Interviewer: The starting design is a 75-residue minibinder against ribosomal RNA large subunit methyltransferase H from Chlamydiota.

The target sequence is: MLKVKIYTIHKTKENWLNEAIAEYEKRLTKDIKFDWQILKDEKDLIKKVLKEKFYICLDEKAKSLTSIEFSKKIFNFFENHKSKISFVIGSDIGLSQKIKLKANYTMSLSKLTFTHQMVRLILIEQLYRAFQISKNTKYHK

The starting binder is: SRLELIKNAVQKAGKKALEEDLSLAEFLINVFADLRKNGVLPPGVNDPSPLSKSEKQVFLKYFREFRDELFRRKQ

Co-folded model of the target and the binder:
């Protein structure tokens, strides 16, 4: 069982978004145990994230990976980090420099800026796609 | 109508995403670009939050149809 921890702030209040995320989580239950760290504010986010030995920042200004590159990258990270990945999603005003400077890797999931709540869905779909790529299903292609 | 514009934007973007193997992010970019072009969303908005309750329900209905087709075709 692989483990994915996701650090973010503020719960989403959009029903469609909650439903969409839940569908991808359901389809991933045999592969990933999700740990959503939905924190109160940036101060709490910084405290929790800086305790992690390894974490990945999602930043729209970083290099955007293809789905195949993302799949290869995350499976390499699972292999090298005890089957655990920690992701950090910033607020709509961005991520603090403290978090960015200590991140082990930084990537973008798209060339366009999405709200931090939308990034949650985009991340989980990319994770689902990465597992479909590894299983050689037709979900990708 | 605005509801018809939302339906058409989601269906058009969904067809393209299935044909071209686009990610969910790319699909959403295309939906919101179409809705901005047609005046349904304000300039610079990449999110359905400004939509009315009924407009969000139409968006969700056709998003579900795309998602279900995506999962069905990829099984």
């Amino acid at each position: 069982m692989l483990k994915v921890k996701i650090y973010t702030i503020h719960k989403t209040k959009e029903n469609w978004l909650n439903e969409a995320i839940a569908e991808y989580e359901k389809r991933l239950t045999k592969d990933i145990k999700f740990d959503w760290q939905i924190l109160k504010d940036e101060k709490d986010l910084i405290k929790k994230v800086l305790k992690e030995k390894f974490y990945i920042c999602l930043d729209e200004k970083a290099k955007s990976l293809t789905s195949i590159e993302f799949s290869k990258k995350i499976f390499n990270f699972f292999e090298n980090h005890k089957s655990k990945i920690s992701f950090v999603i910033g607020s709509d005003i961005g991520l603090s420099q403290k978090i960015k400077l200590k991140a082990n890797y930084t990537m973008s999931l798209s060339k366009l800026t999405f709200t931090h709540q939308m990034v949650r869905l985009i991340l989980i779909e990319q994770l689902y796609r990465a597992f479909q790529i590894s299983k050689n299903t037709k979900y990708h292609k | 109508s605005r509801l018809e514009l939302i339906k058409n934007a989601v269906q058009k973007a969904g067809k393209k995403a299935l044909e071209e193997d686009l990610s969910l992010a790319e699909f959403l970019i295309n939906v919101f670009a179409d809705l901005r072009k047609n005046g349904v969303l304000p300039p610079g908005v990449n999110d359905p939050s400004p939509l009315s309750k009924s407009e969000k329900q139409v968006f969700l209905k056709y998003f579900r149809e795309f998602r279900d087709e995506l999962f069905r075709r990829k099984q």

How does it sit?

Designer: Every structure here is computed, and every effect rests on a model's assessment of the interface, not on measurement. The binder's second helix lays L24, A25, L28, I29 and F32 against a hydrophobic patch formed by target L112, F114, M118, L121 and I122. Its third helix runs from target W16 past Y24 and R27 to Y139. In a binder loop, D21 reaches target R129, H140 and K141.

Interviewer: Does F63L in the binder favour or disfavour binding?

Designer: Neither, by prediction, so the starting design remains the parent. In the third helix, phenylalanine rests on target A20, whereas leucine meets W16. One nonpolar contact may make up for the other.

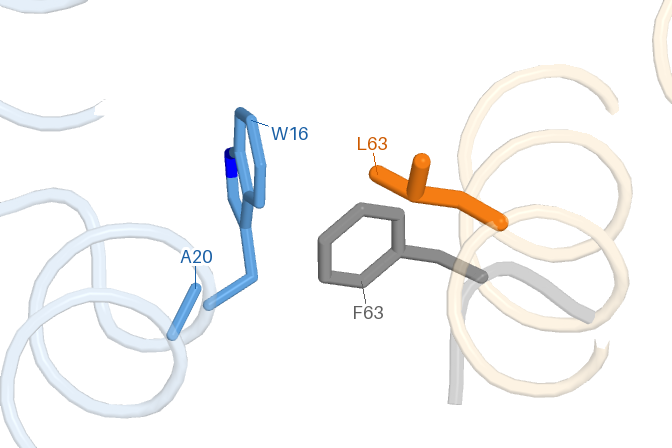
F63L beside target W16 and A20, with the old side chain gray, the new one orange and target residues blue. Here and below, any dashes link polar atoms that lie close in one sampled model; the text counts only contacts that most of the models share.

Interviewer: Is L70P an improvement or a regression?

Designer: It is predicted to perform on par, and the parent stays. Proline touches target Y139 as leucine does. Although proline often disrupts helices, this spot late in the third helix seems to tolerate it.

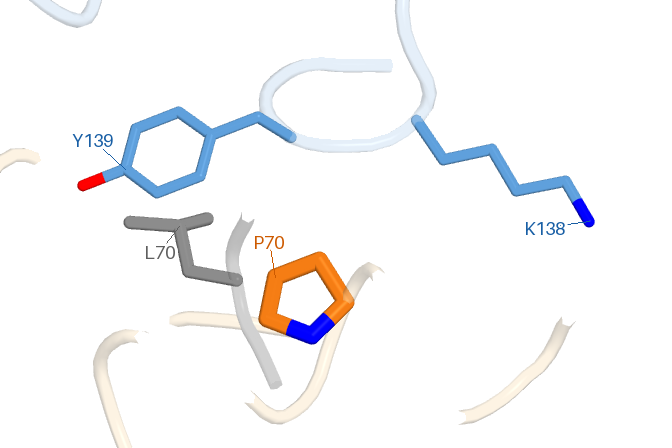
L70P with target K138 and Y139, the old binder laid onto the new pose.

Interviewer: Should A25I with F71M be avoided?

Designer: Yes, predicted binding drops sharply. In the second helix, isoleucine keeps alanine's contact with target I122 and adds Q126. In the third, F71 spans target E23, Y24, R27, Y128 and Y139, while methionine retains only Y24 and R27. Binder D21 and L22 also lose their bonds to target R129. Either mutation could be responsible.

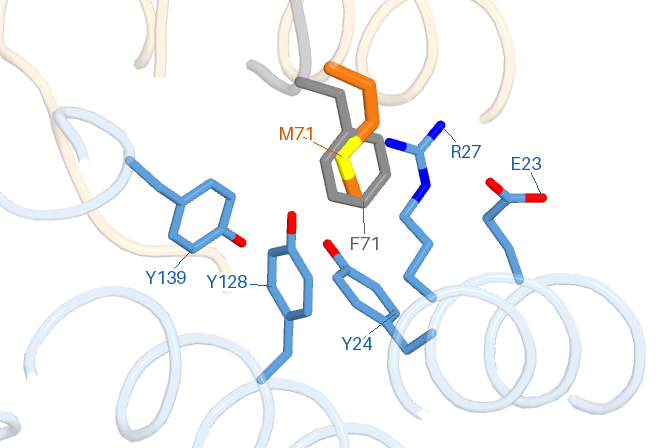
F71M among target E23, Y24, R27, Y128 and Y139.

Interviewer: Would you estimate that K74S improves, impairs or maintains binding?

Designer: It is expected to improve binding, and this variant becomes the parent. Near the end of the third helix, lysine leans on target Y139, whereas serine hydrogen-bonds to Y128 and Q132. Binder R73 now pairs its backbone with that of target K138 and Y139. A small polar side chain may let this end settle closer.

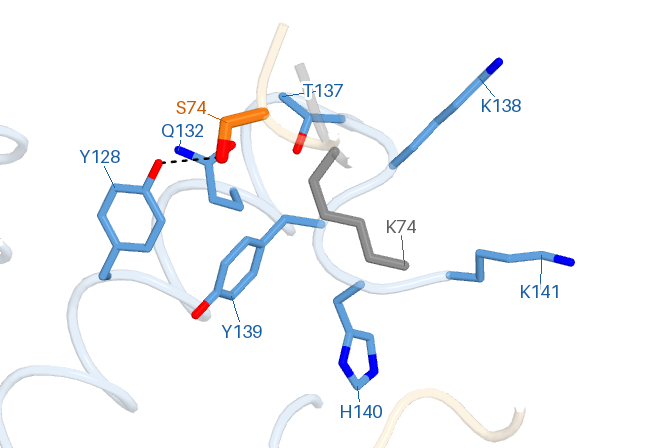
K74S with target Y128, Q132 and T137 through K141.

Interviewer: Would an L28Q variant lose its grip?

Designer: Yes, its modelled grip loosens greatly. L28, in the second helix, lies against target F114 and M118. With glutamine the binder cannot be placed reliably, so there are no new contacts to read. Burying a polar amide in that hydrophobic patch is probably costly.

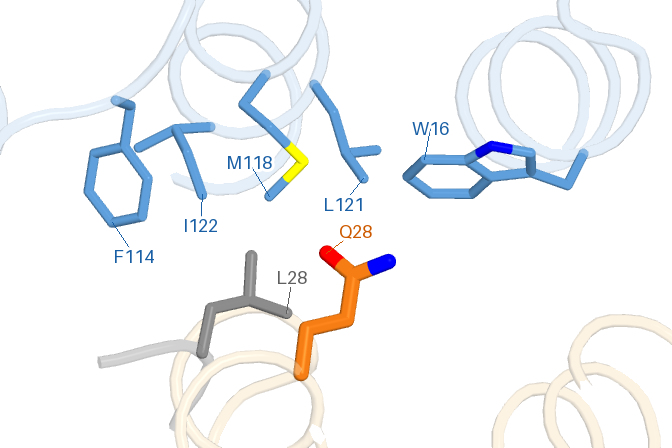
L28Q with target W16, F114, M118, L121 and I122.

Interviewer: I'm thinking about I29K with F71V. Worth it?

Designer: Probably not, as binding is predicted to fall. At 29, in the second helix, lysine keeps target L112 but loses F114. Valine at 71 reaches only target R27, and binder R73 loses its backbone pairing. Both mutations remove packing, so the cost may be shared.

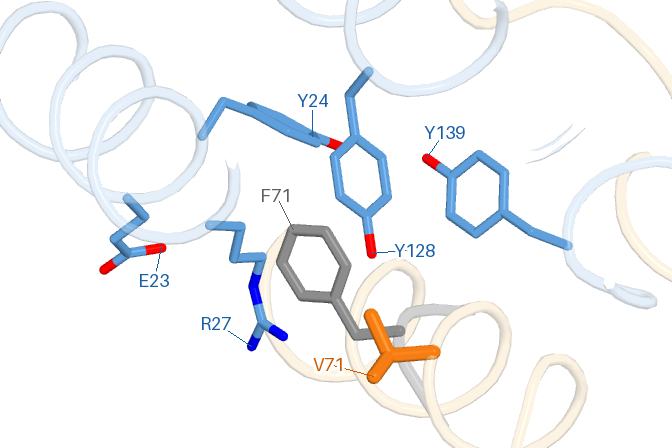
F71V among target E23, Y24, R27, Y128 and Y139.

Interviewer: Does R67L with R73M favour or disfavour binding?

Designer: The pair favours predicted binding and is carried forward. Both sit in the third helix. In the parent, R67 hydrogen-bonds to the backbone of target A20 and touches E23 and Y24, while leucine keeps just Y24. Methionine preserves arginine's packing and backbone bonds with target K138 and Y139. Binder L28 and F63 gain contact with target W16, which may help, but other contacts disappear and neither mutation is isolated.

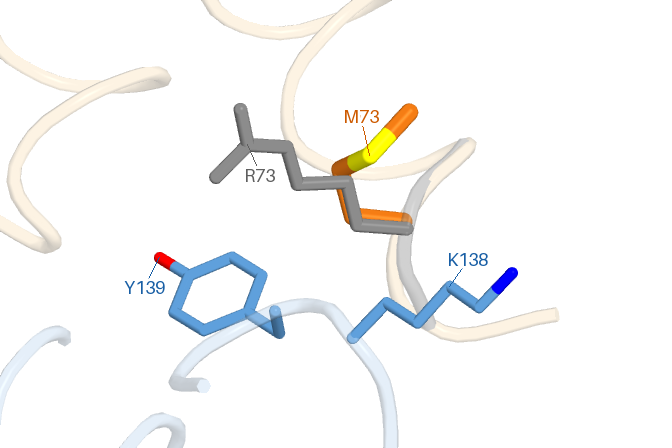
R73M beside target K138 and Y139.

Interviewer: Is M73R with S74N a step forward or back from that parent?

Designer: A large step back in computed binding. Arginine loses methionine's bonds to the target backbone and sits near the like charge of target K141. Asparagine keeps the hydrogen bond to target Y128 but trades Q132 for Y139. An earlier parent pairs its backbone well with R73, so arginine alone need not break that pairing; the larger residue at 74 may be shifting it.

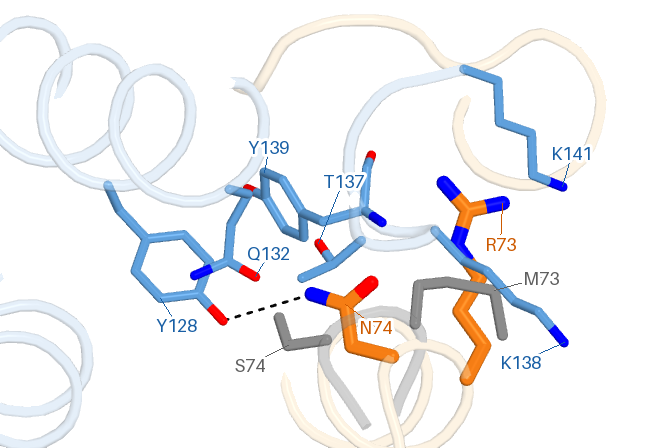
S74N and M73R with target Y128, Q132, K138, Y139 and K141.

Interviewer: Should I steer clear of F71D with S74W?

Designer: Yes, binding is expected to fall steeply. Aspartate forms a salt bridge with target R27 and a hydrogen bond with Y128, but gives up most of the ring's packing. Tryptophan rests against target Q132 without serine's hydrogen bonds. The new polar contacts apparently cannot repay the combined losses.

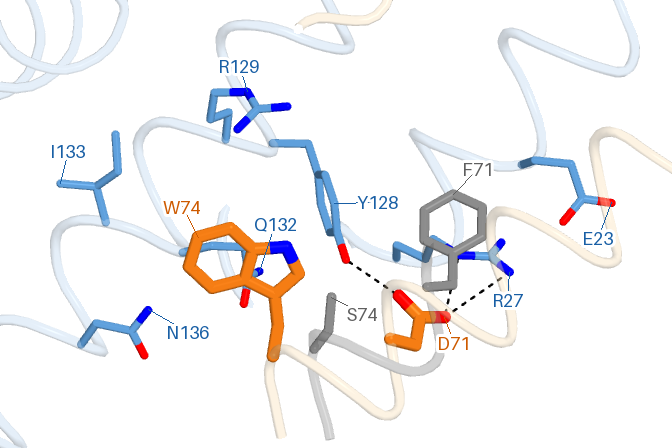
S74W and F71D with target residues including E23, R27, Y128 and Q132.

Interviewer: What is your estimate for L67S?

Designer: It likely impairs binding, according to the prediction. Leucine sits against target Y24, which serine hardly reaches, and binder L28 and F63 both come away from target W16. Leucine's bulk may help seat the wider interface.

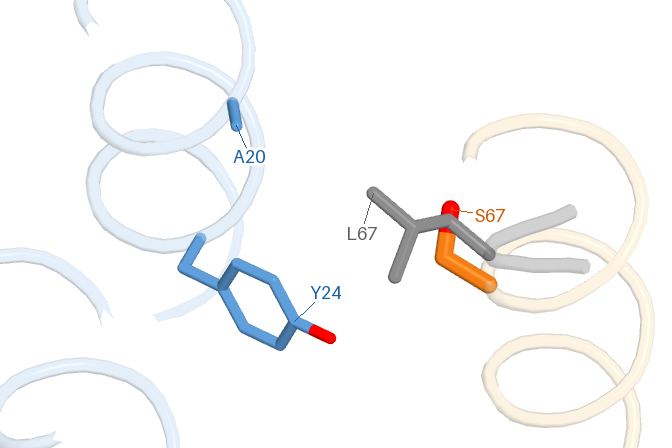
Binder L67S beside target A20 and Y24.

Interviewer: Would L24E loosen the binder's hold?

Designer: Yes, the predicted hold is far weaker. Early in the second helix, glutamate keeps leucine's contacts with target L121 and E125, and even adds a hydrogen bond to target Y24. Binder L28 and M73, however, lose target F114 and K138 respectively. The likely problem is burying a negative charge beside the target's own E125.

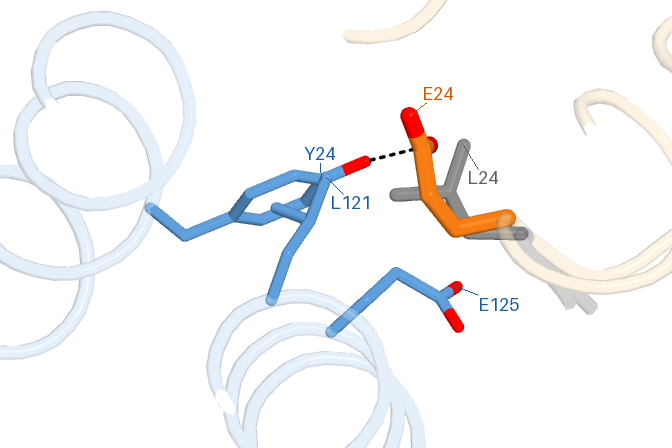
Binder L24E with target Y24, L121 and E125.

Interviewer: Is R64Q with M73K worth making?

Designer: Probably not, since weaker binding is predicted. In the third helix, glutamine gives up arginine's salt bridge with target E19. Lysine only grazes target K138 and Y139, losing methionine's packing and backbone bonds. Either loss could account for it.

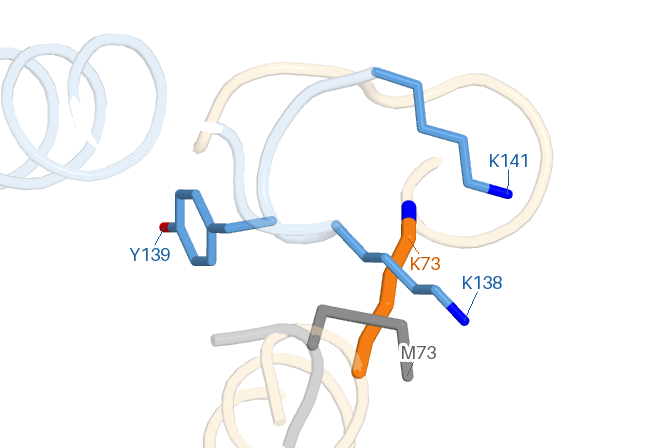
M73K near target K138, Y139 and K141.

Interviewer: Does L28F with L70S work for or against binding?

Designer: For it, in the prediction, and this variant becomes the parent. Where leucine touches target W16 and F114, phenylalanine also reaches M118, L121 and I122. Binder F32 and N46 gain contact with target F114, while serine at 70 nearly lets go of target Y139. Fuller packing of the hydrophobic patch is a plausible cause, though the two mutations are not separated.

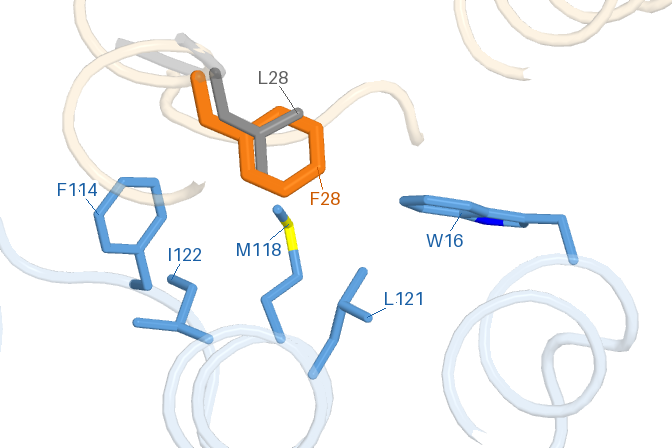
L28F among target W16, F114, M118, L121 and I122.

Interviewer: Is F63T with S70F an improvement or a regression?

Designer: A large predicted regression. F63 lies against target W16 and A20, whereas threonine makes no consistent contact. Phenylalanine at 70 restores packing with target Y139, but binder L67 loses target Y24. Too little bulk at 63, too much at 70, or both may unseat the third helix.

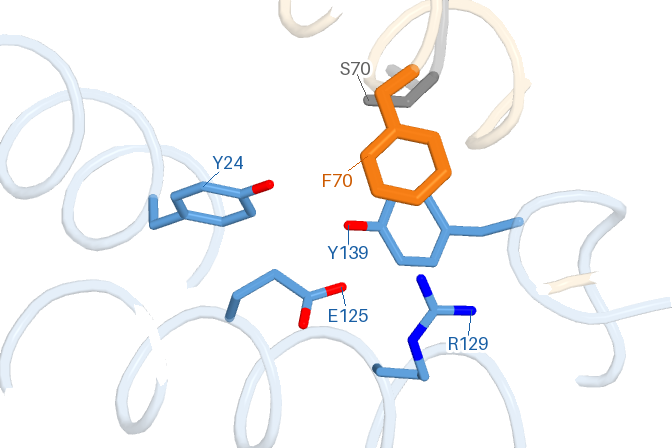
S70F with target Y24, E125, R129 and Y139.

Interviewer: Should I29E be avoided?

Designer: Not necessarily. It is modelled as neutral, so the parent stays. Glutamate keeps isoleucine's packing with target L112 and F114 and adds a hydrogen bond to the backbone of K111. This position may be near enough to the patch's edge for the charge to stay exposed.

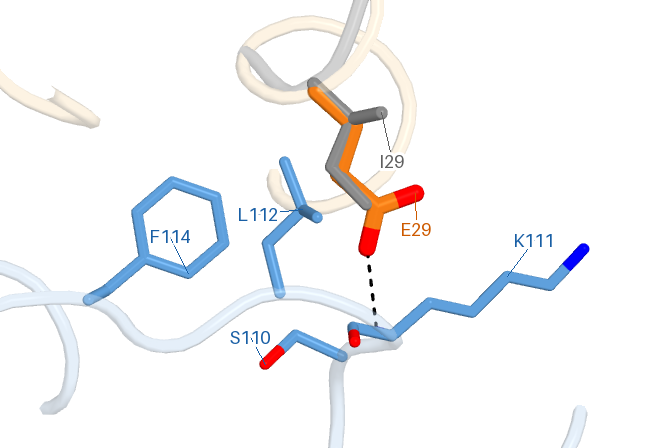
I29E beside target S110, K111, L112 and F114.

Interviewer: Does F63W improve, impair or maintain binding?

Designer: It is expected to maintain it, and is not carried forward. Tryptophan keeps target W16 and exchanges A20 for L121. As with leucine earlier, a different sizeable hydrophobic side chain seems to serve about equally well.

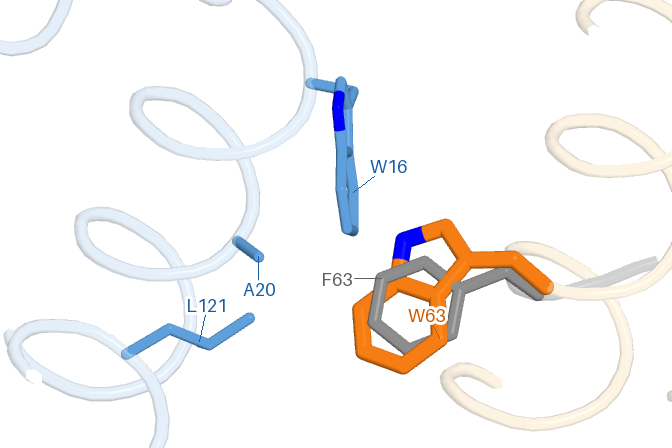
F63W with target W16, A20 and L121.

Interviewer: Which design comes out best overall?

Designer: The one carrying L28F, R67L, L70S, R73M and K74S. Its predicted binding is far better than the start's, and its interface is modelled with confidence.

Its sequence is: SRLELIKNAVQKAGKKALEEDLSLAEFFINVFADLRKNGVLPPGVNDPSPLSKSEKQVFLKYFREFLDESFRMSQ

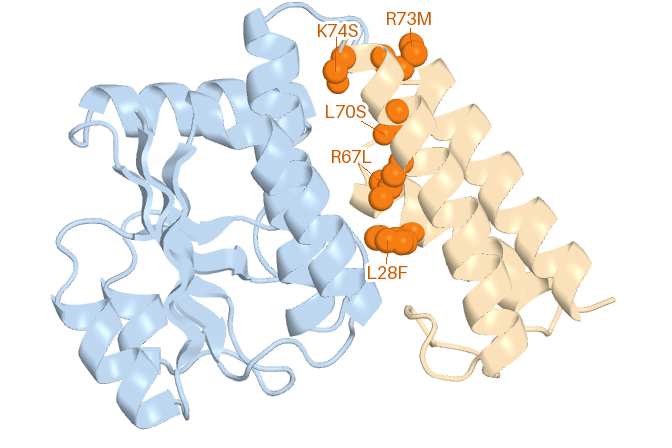
The whole final complex, with the target pale blue, the binder pale orange and side chains that differ from the start as orange spheres.

Interviewer: So what does this target want from a binder?

Designer: The predictions favour a hydrophobic centre, with leucine at binder position 24 against target L121 and E125, and phenylalanine at 28 among target W16, F114, M118, L121 and I122. Along the binder's third helix they favour a sizeable nonpolar residue at 63, leucine at 67 on target Y24, and phenylalanine at 71 across target E23, Y24, R27 and Y128.

At the end of that helix, they prefer a small serine at 74, bonding to target Y128 and Q132. The best design also has M73 pairing with the backbone of target K138 and Y139, and R64 bridging to target E19, though neither is varied alone. Binder positions 29 and 70 have some latitude, accepting glutamate and proline respectively.

The predictions argue against glutamate at binder position 24, glutamine at 28 and serine at 67. Every variant that replaces F71 or enlarges S74 also fares worse, although always alongside another mutation. Above all, they favour keeping the central packing nonpolar, even where a charged side chain offers an extra hydrogen bond.